# Side-chain changes in a minibinder for a Fur family regulator

Target, a Fur family transcription regulator from Carboxydothermus: MNVREAYKILRDKGIKITPQRQALLELFADEKSYTAREIAEKLRRHYPGFSFDTVYRNLKLYCRCGILTETMAPDGIARFSLNTGQHRHYFTCLACGEKVALESCPIEENKFNLPGKVGTITYHRIELFGKCAACEEGKK

Starting binder, 84 residues: GLDPGIQLAVNILVDEDGNLDVEAYYGRPDADDDDYEPATVEILFERRFDDYVEFTVRINFRDADGNPDYVIRDYRAPYGYANQ

The predicted pose of the binder on its target:
Amino acid sequence: MNVREAYKILRDKGIKITPQRQALLELFADEKSYTAREIAEKLRRHYPGFSFDTVYRNLKLYCRCGILTETMAPDGIARFSLNTGQHRHYFTCLACGEKVALESCPIEENKFNLPGKVGTITYHRIELFGKCAACEEGKK
Amino acid sequence: GLDPGIQLAVNILVDEDGNLDVEAYYGRPDADDDDYEPATVEILFERRFDDYVEFTVRINFRDADGNPDYVIRDYRAPYGYANQ
Repeated sequence: MNVREAYKILRDKGIKITPQRQALLELFADEKSYTAREIAEKLRRHYPGFSFDTVYRNLKLYCRCGILTETMAPDGIARFSLNTGQHRHYFTCLACGEKVALESCPIEENKFNLPGKVGTITYHRIELFGKCAACEEGKK
Repeated sequence: GLDPGIQLAVNILVDEDGNLDVEAYYGRPDADDDDYEPATVEILFERRFDDYVEFTVRINFRDADGNPDYVIRDYRAPYGYANQ
């Protein structure tokens, strides 16, 4: 998913591409992960009339459209990023928002010792969170 | 310039062949997203180059008092472009 593909999705769904929706979507061009608060702060610096409630509503709209994904981090704070549409597992830096894709799925499903009542597994979810190497080095 | 009681959003898509798809919406600066109205967009002039297109649009809307109004804007965009 890139910003051009996102605009096509909005148009195909008949969603109005308003100034706030345009500005919000452009923040994700760097392909980083953001909390709703981080996004609202960035928008208010350039568009002081934008409310947090409006920002949050549009983030959820973009998730419903398949443009963004919402990931709940272990700190209890949701983060939003562009939906890649691929089955990938990611590391997200909680300090700077950087996302790093894992090279492959770390789970070998055939190695599970499942109870006999378990049928077919149709998907799994693995997400990594922490602090990236650059942010750890910034502590020196 | 544009009436300060009106905010305009222009979305420009240019495909890899240079074909234009331009949409615009207008409304009050403090309006909810659902209160924005579609503007009509007319391509007045278009010239294609090897890897970009130059074009001029007329964007028709209504001002804060409800009267017909318009702006004319010139753009230059590479092929495969999506505007911000």

The site included a target helix bearing R4, Y7, K8 and R11, the K16–T18 loop, and the helix beginning at P19–Q22, with H46, Y47, T54, R57 and N58 nearby. All structures and binding effects here were computed, not measured. Every change named below was in the binder.

## The first strand and its neighbours

The first design combined Q7R and L13F. Q7 had rested on target P19, and L13 on target R11. In this variant, the binder's predicted hold was stronger. Binder R7 reached target Y47 and hydrogen-bonded to the H46 backbone, while F13 spread across target Y7, K8 and R11. A broad ring plausibly suited that aromatic residue and the long basic side chains beside it, though either change could have supplied the gain. Both were kept in the new running best.

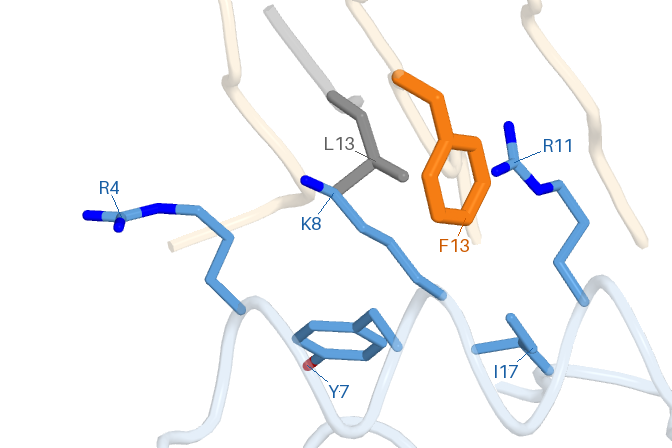
L13F beside target Y7, K8 and R11, with the old side chain gray, the new one orange and target residues blue. In every panel, a dashed line is a polar contact in that particular model; the discussion ignores those that don't recur across predictions.

A9S, V10R, Y25L and Y81V came next. A9 had packed against target T18 and P19, V10's backbone had bonded to target Q22, Y25 had lain on target K16, and Y81 had grazed target R4. With these changes, the binder was predicted to bind far less avidly. No reliable pose emerged, leaving the cause open.

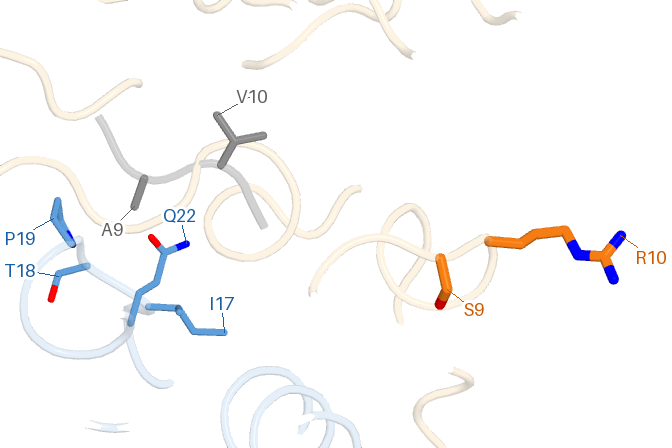
A9S and V10R near target T18, P19 and Q22, overlaid on the earlier pose.

Another design carried N11L, D21Y, D32Y and Y81R. N11 had hydrogen-bonded to target Q22 and the I17 backbone, D21 and D32 had formed salt bridges with target R11 and R57 respectively, and Y81 had brushed target R4. The predicted affinity class was severely compromised. The binder could not be placed confidently, perhaps because leucine lacks asparagine's amide and tyrosine lacks aspartate's charge.

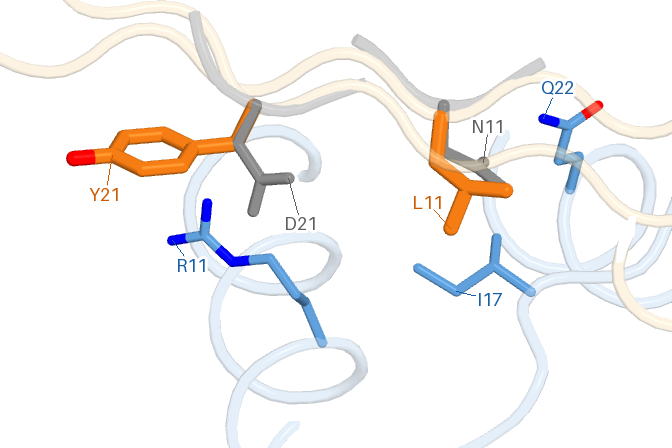
N11L and D21Y near target R11, I17 and Q22, overlaid on the earlier pose.

## The target's first helix and the binder's tail

F13Q and G80E replaced the ring covering target Y7, K8 and R11 and a glycine skimming target R4 and K8. Predicted affinity fell. Q13 only grazed the ring's former partners, and E80 found no lasting contact despite the nearby positive charges. Reduced packing was a likely contributor.

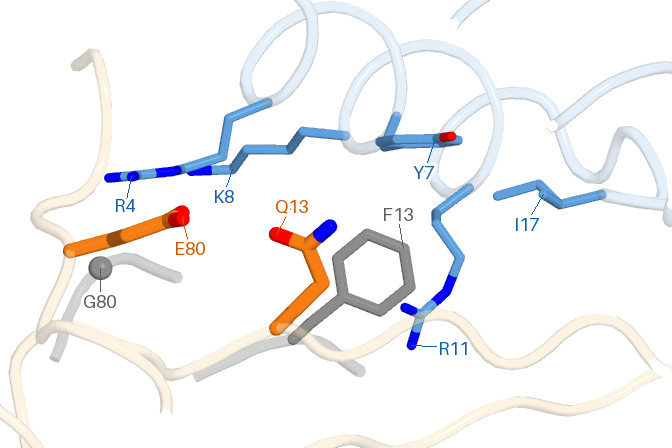
F13Q and G80E beside target R4, Y7, K8 and R11.

A9K, A31H, N83L and Q84L were tried together. A9 had sat on target T18 and P19, A31's backbone had bonded to target Q20, and N83 and Q84 had touched target Y7 and V3 respectively. The computed effect on binding was strongly negative. H31 kept the backbone bond, L83 lost contact, and L84 moved onto target Y7, I17 and Q22. K9 also bonded to target Q22, while binder V10 and N11 lost their bonds to it, suggesting that the newcomers had displaced useful interactions.

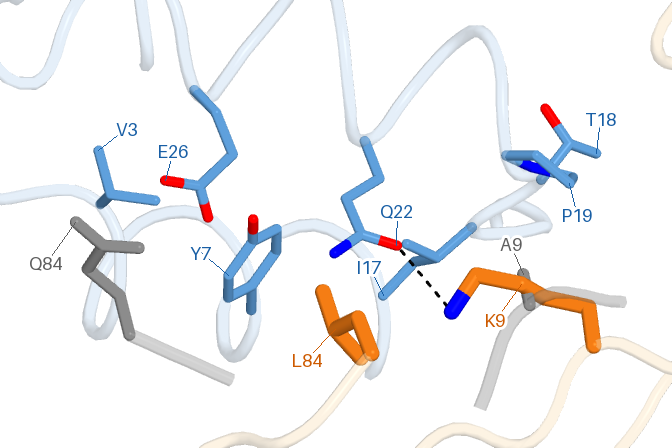
A9K and Q84L near target Y7, I17, P19 and Q22.

D21S and A82V altered the salt-bridge partner of target R11 and an alanine against target R4 and K8. I judged the pair a predicted loser for binding. V82 added packing on target Y7, but S21 made no stable contact. The lost charge pair may have outweighed the extra nonpolar surface.

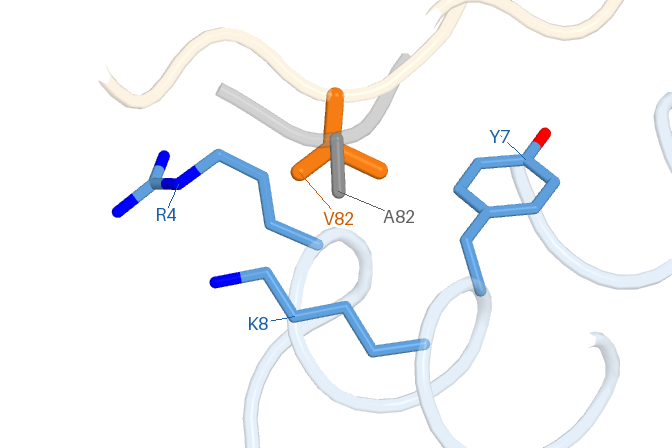
A82V beside target R4, Y7 and K8.

## The helix face and the acidic loop

F13A was paired with D33Y. F13 had covered target Y7, K8 and R11, while D33 had hydrogen-bonded to target T18 and N58 and formed a salt bridge with target R21. This variant's modelled hold was much weaker, and no dependable pose was found. Removing both a packing ring and a charged anchor may have undermined separate parts of the interface.

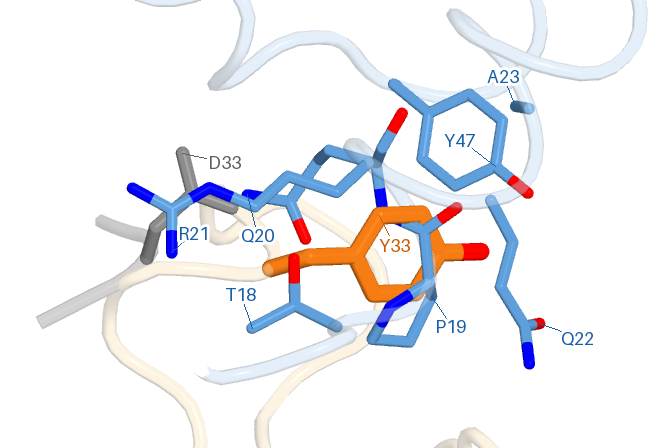
D33Y near target T18, Q20 and R21, overlaid on the earlier pose.

F13T and A82R changed that ring and the alanine against target R4 and K8. The binder was expected to bind much less avidly, and its position was uncertain. Threonine offers little surface, and arginine could have been repelled by the basic helix.

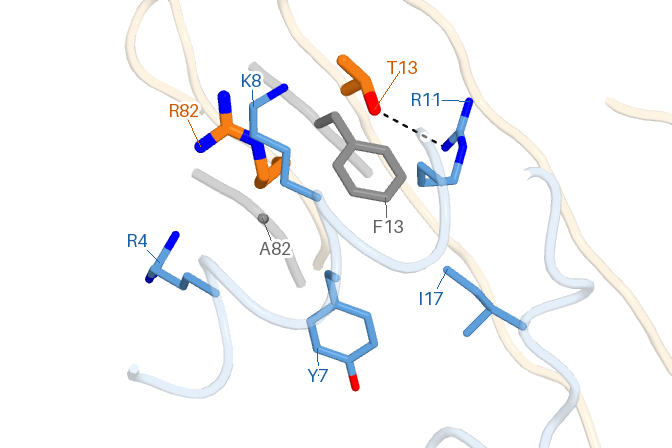
F13T and A82R near target R4, Y7, K8 and R11, overlaid on the earlier pose.

D33L and G80Q replaced the aspartate held by target T18, R21 and N58 and the glycine near target R4 and K8. The computed affinity class was badly compromised, with no convincing pose. Leucine resembles aspartate in shape but cannot make its polar bonds, which may have mattered here.

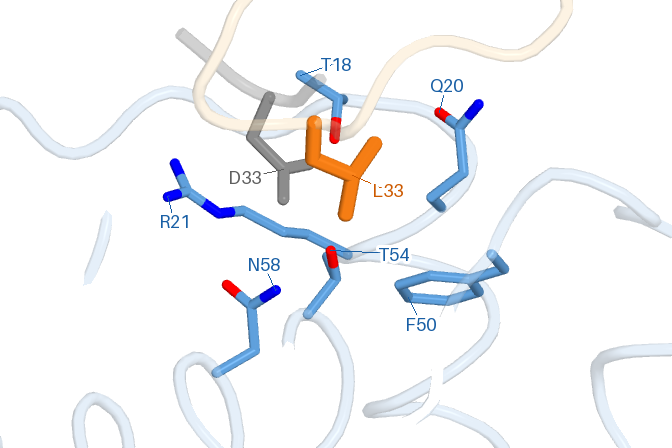
D33L near target T18, R21 and N58, overlaid on the earlier pose.

D33Q and G80V changed the same positions, the polar anchor and the lightly touching glycine. Predicted affinity dropped sharply. Q33 packed on target R21 and T54 without the aspartate's hydrogen bonds or salt bridge, and binder D32 lost its pairing with target R57. V80 made no steady contact. Polarity alone seemed insufficient at 33, although losing glycine could also have hurt.

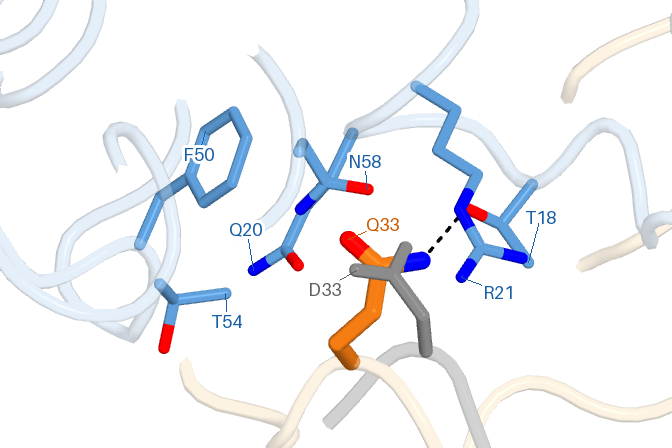
D33Q beside target R21, T54 and N58.

## Aromatic contacts and the K16–Q20 stretch

F13L and Y36W altered the ring on the target's first helix and a tyrosine that had packed on target T18, P19 and Q20 and bonded to Q20. The predicted effect on binding was heavily negative. L13 touched only target R11. W36 retained a backbone bond to target K16 and packing on T18 and P19, but lost Q20. The smaller footprint at 13 and the missing hydroxyl at 36 were both plausible causes.

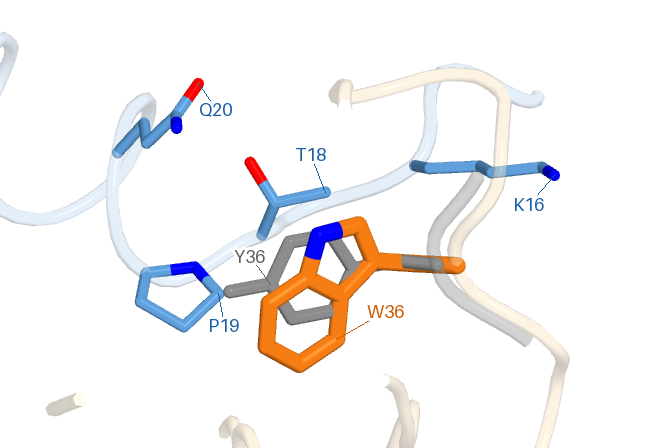
Y36W beside target K16, T18, P19 and Q20.

Y25W, F45Y, D74T and Y81Q came together. Y25 had lain on target K16, Y81 had brushed target R4, and F45 and D74 had lacked steady target contacts. I called this a predicted winner for binding. W25 stayed on target K16, Q81 grazed target R4 and K8, and Y45 and T74 remained uninvolved. Binder N83 gained a backbone bond to target R4. The larger ring may have suited lysine better, but the contacts did not single out a cause. All four changes entered the running best.

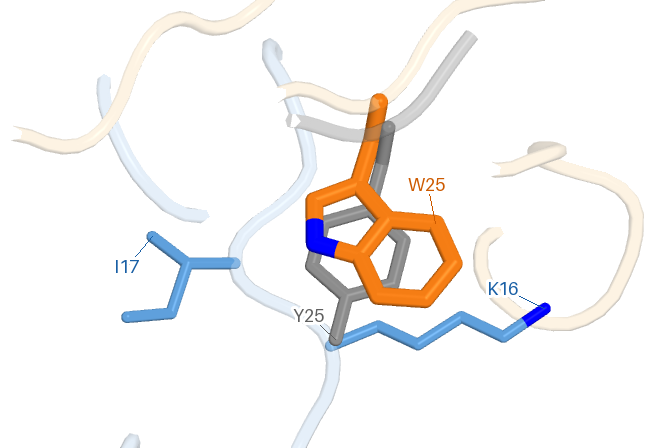
Y25W beside target K16 and I17.

R7N, A9M, D30E and D33V followed. R7 had engaged target P19 and H46, A9 target T18 and P19, and D30 had skimmed target G49. D33 had bonded to target T18, Q20, R21 and N58. The variant's predicted hold was far weaker, with no trustworthy pose. Losing D33's polar network was one likely factor among several.

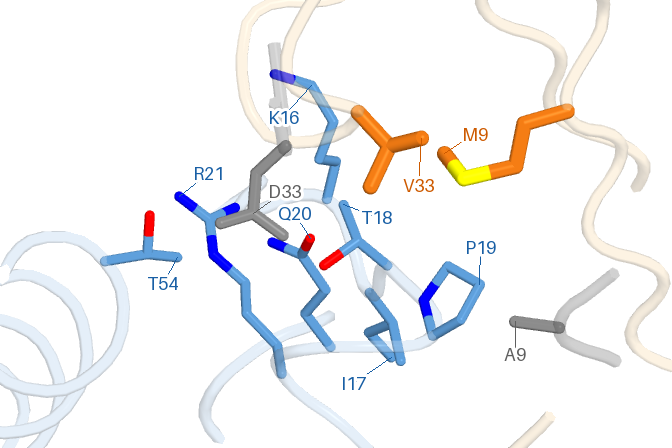
A9M and D33V near target T18, P19, Q20 and R21, overlaid on the earlier pose.

## Around target R11 and Q22

L8E and D21E changed a leucine grazing target P19 and the aspartate paired with target R11. The binder was predicted to bind far less avidly. E8 still grazed target P19 and E21 kept the salt bridge, but binder A9 left target P19, and V10 and N11 lost their bonds to target Q22. The added charge or the longer bridge may have shifted the first strand.

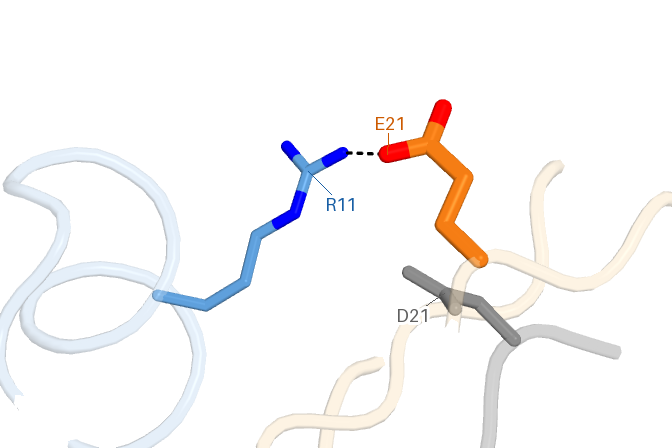
D21E beside target R11.

F13M and A31M replaced the ring on target Y7, K8 and R11 and the alanine whose backbone had bonded to target Q20. The modelled affinity class was greatly compromised. M13 kept target K8 and R11 but missed Y7, and M31 only brushed target Q20. Binder N11 traded its bonds with target I17 and Q22 for one with target R11, suggesting a less favorable seating.

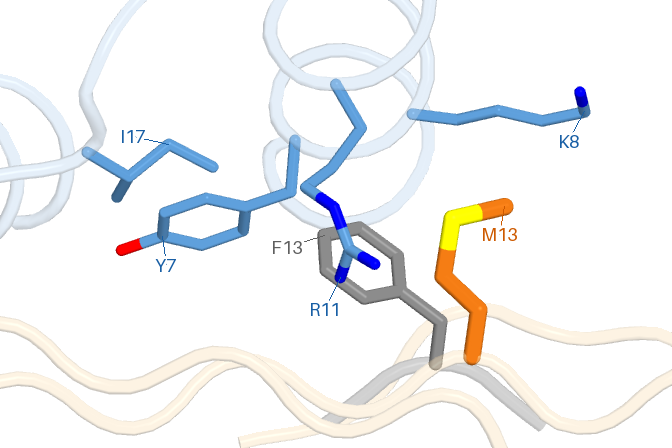
F13M beside target Y7, K8 and R11.

E23L and R62L changed a glutamate skimming target I17 and an arginine without steady target contact. Predicted affinity fell. L23 only grazed target R11, and L62 stayed uninvolved. Bonds from binder V10 and N11 to target Q22, and from Y36 to target Q20, disappeared. The changed residues' own contacts did not explain this.

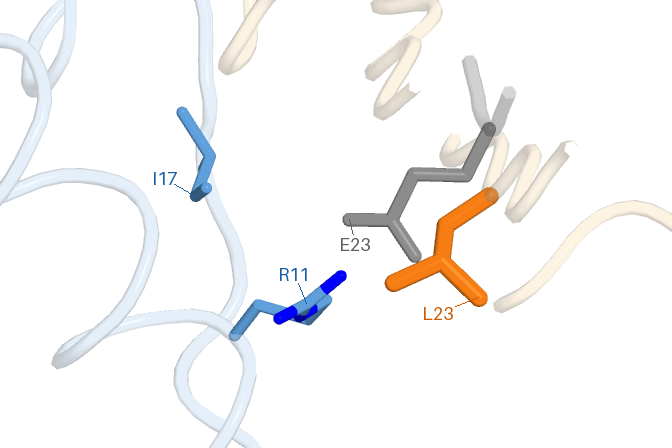
E23L near target R11 and I17.

## What this target wants from a binder

The best design carried Q7R, L13F, Y25W, F45Y, D74T and Y81Q. It was predicted to bind far better than the start, with a confidently modelled interface.

Final binder: GLDPGIRLAVNIFVDEDGNLDVEAWYGRPDADDDDYEPATVEILYERRFDDYVEFTVRINFRDADGNPDYVIRTYRAPYGQANQ

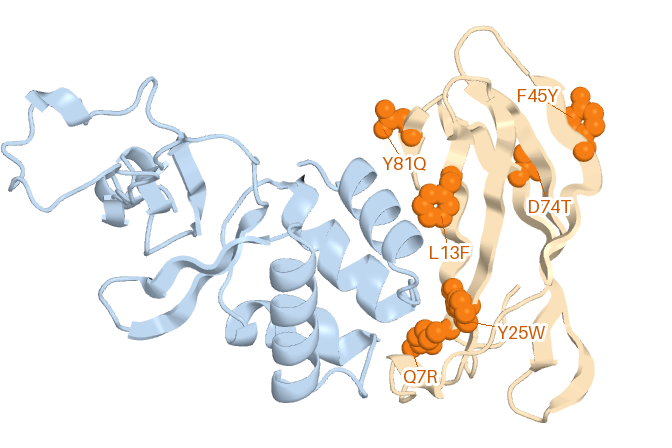
The final complex, with the target pale blue, the binder pale orange and side chains differing from the start as orange spheres.

Changes always came in groups, so individual preferences remained inferences. The predictions favored phenylalanine at binder 13 across target Y7, K8 and R11, and aspartate at 33 among target T18, Q20, R21 and N58. Binder D21 and D32 supplied further negative charges for target R11 and R57.

Along the first strand, they favored a long arginine at 7, a small alanine at 9, and an amide at 11 bonding to target I17 and Q22. Aromatic W25 suited target K16, and Y36 offered both packing and a hydrogen bond to target Q20.

The predictions disfavored designs with a nonaromatic residue at 13, an uncharged one at 21 or 33, or larger side chains at 9, 31, 80 or 82. They also disfavored those that broke the first strand's bonds to target Q22, even when new contacts formed elsewhere.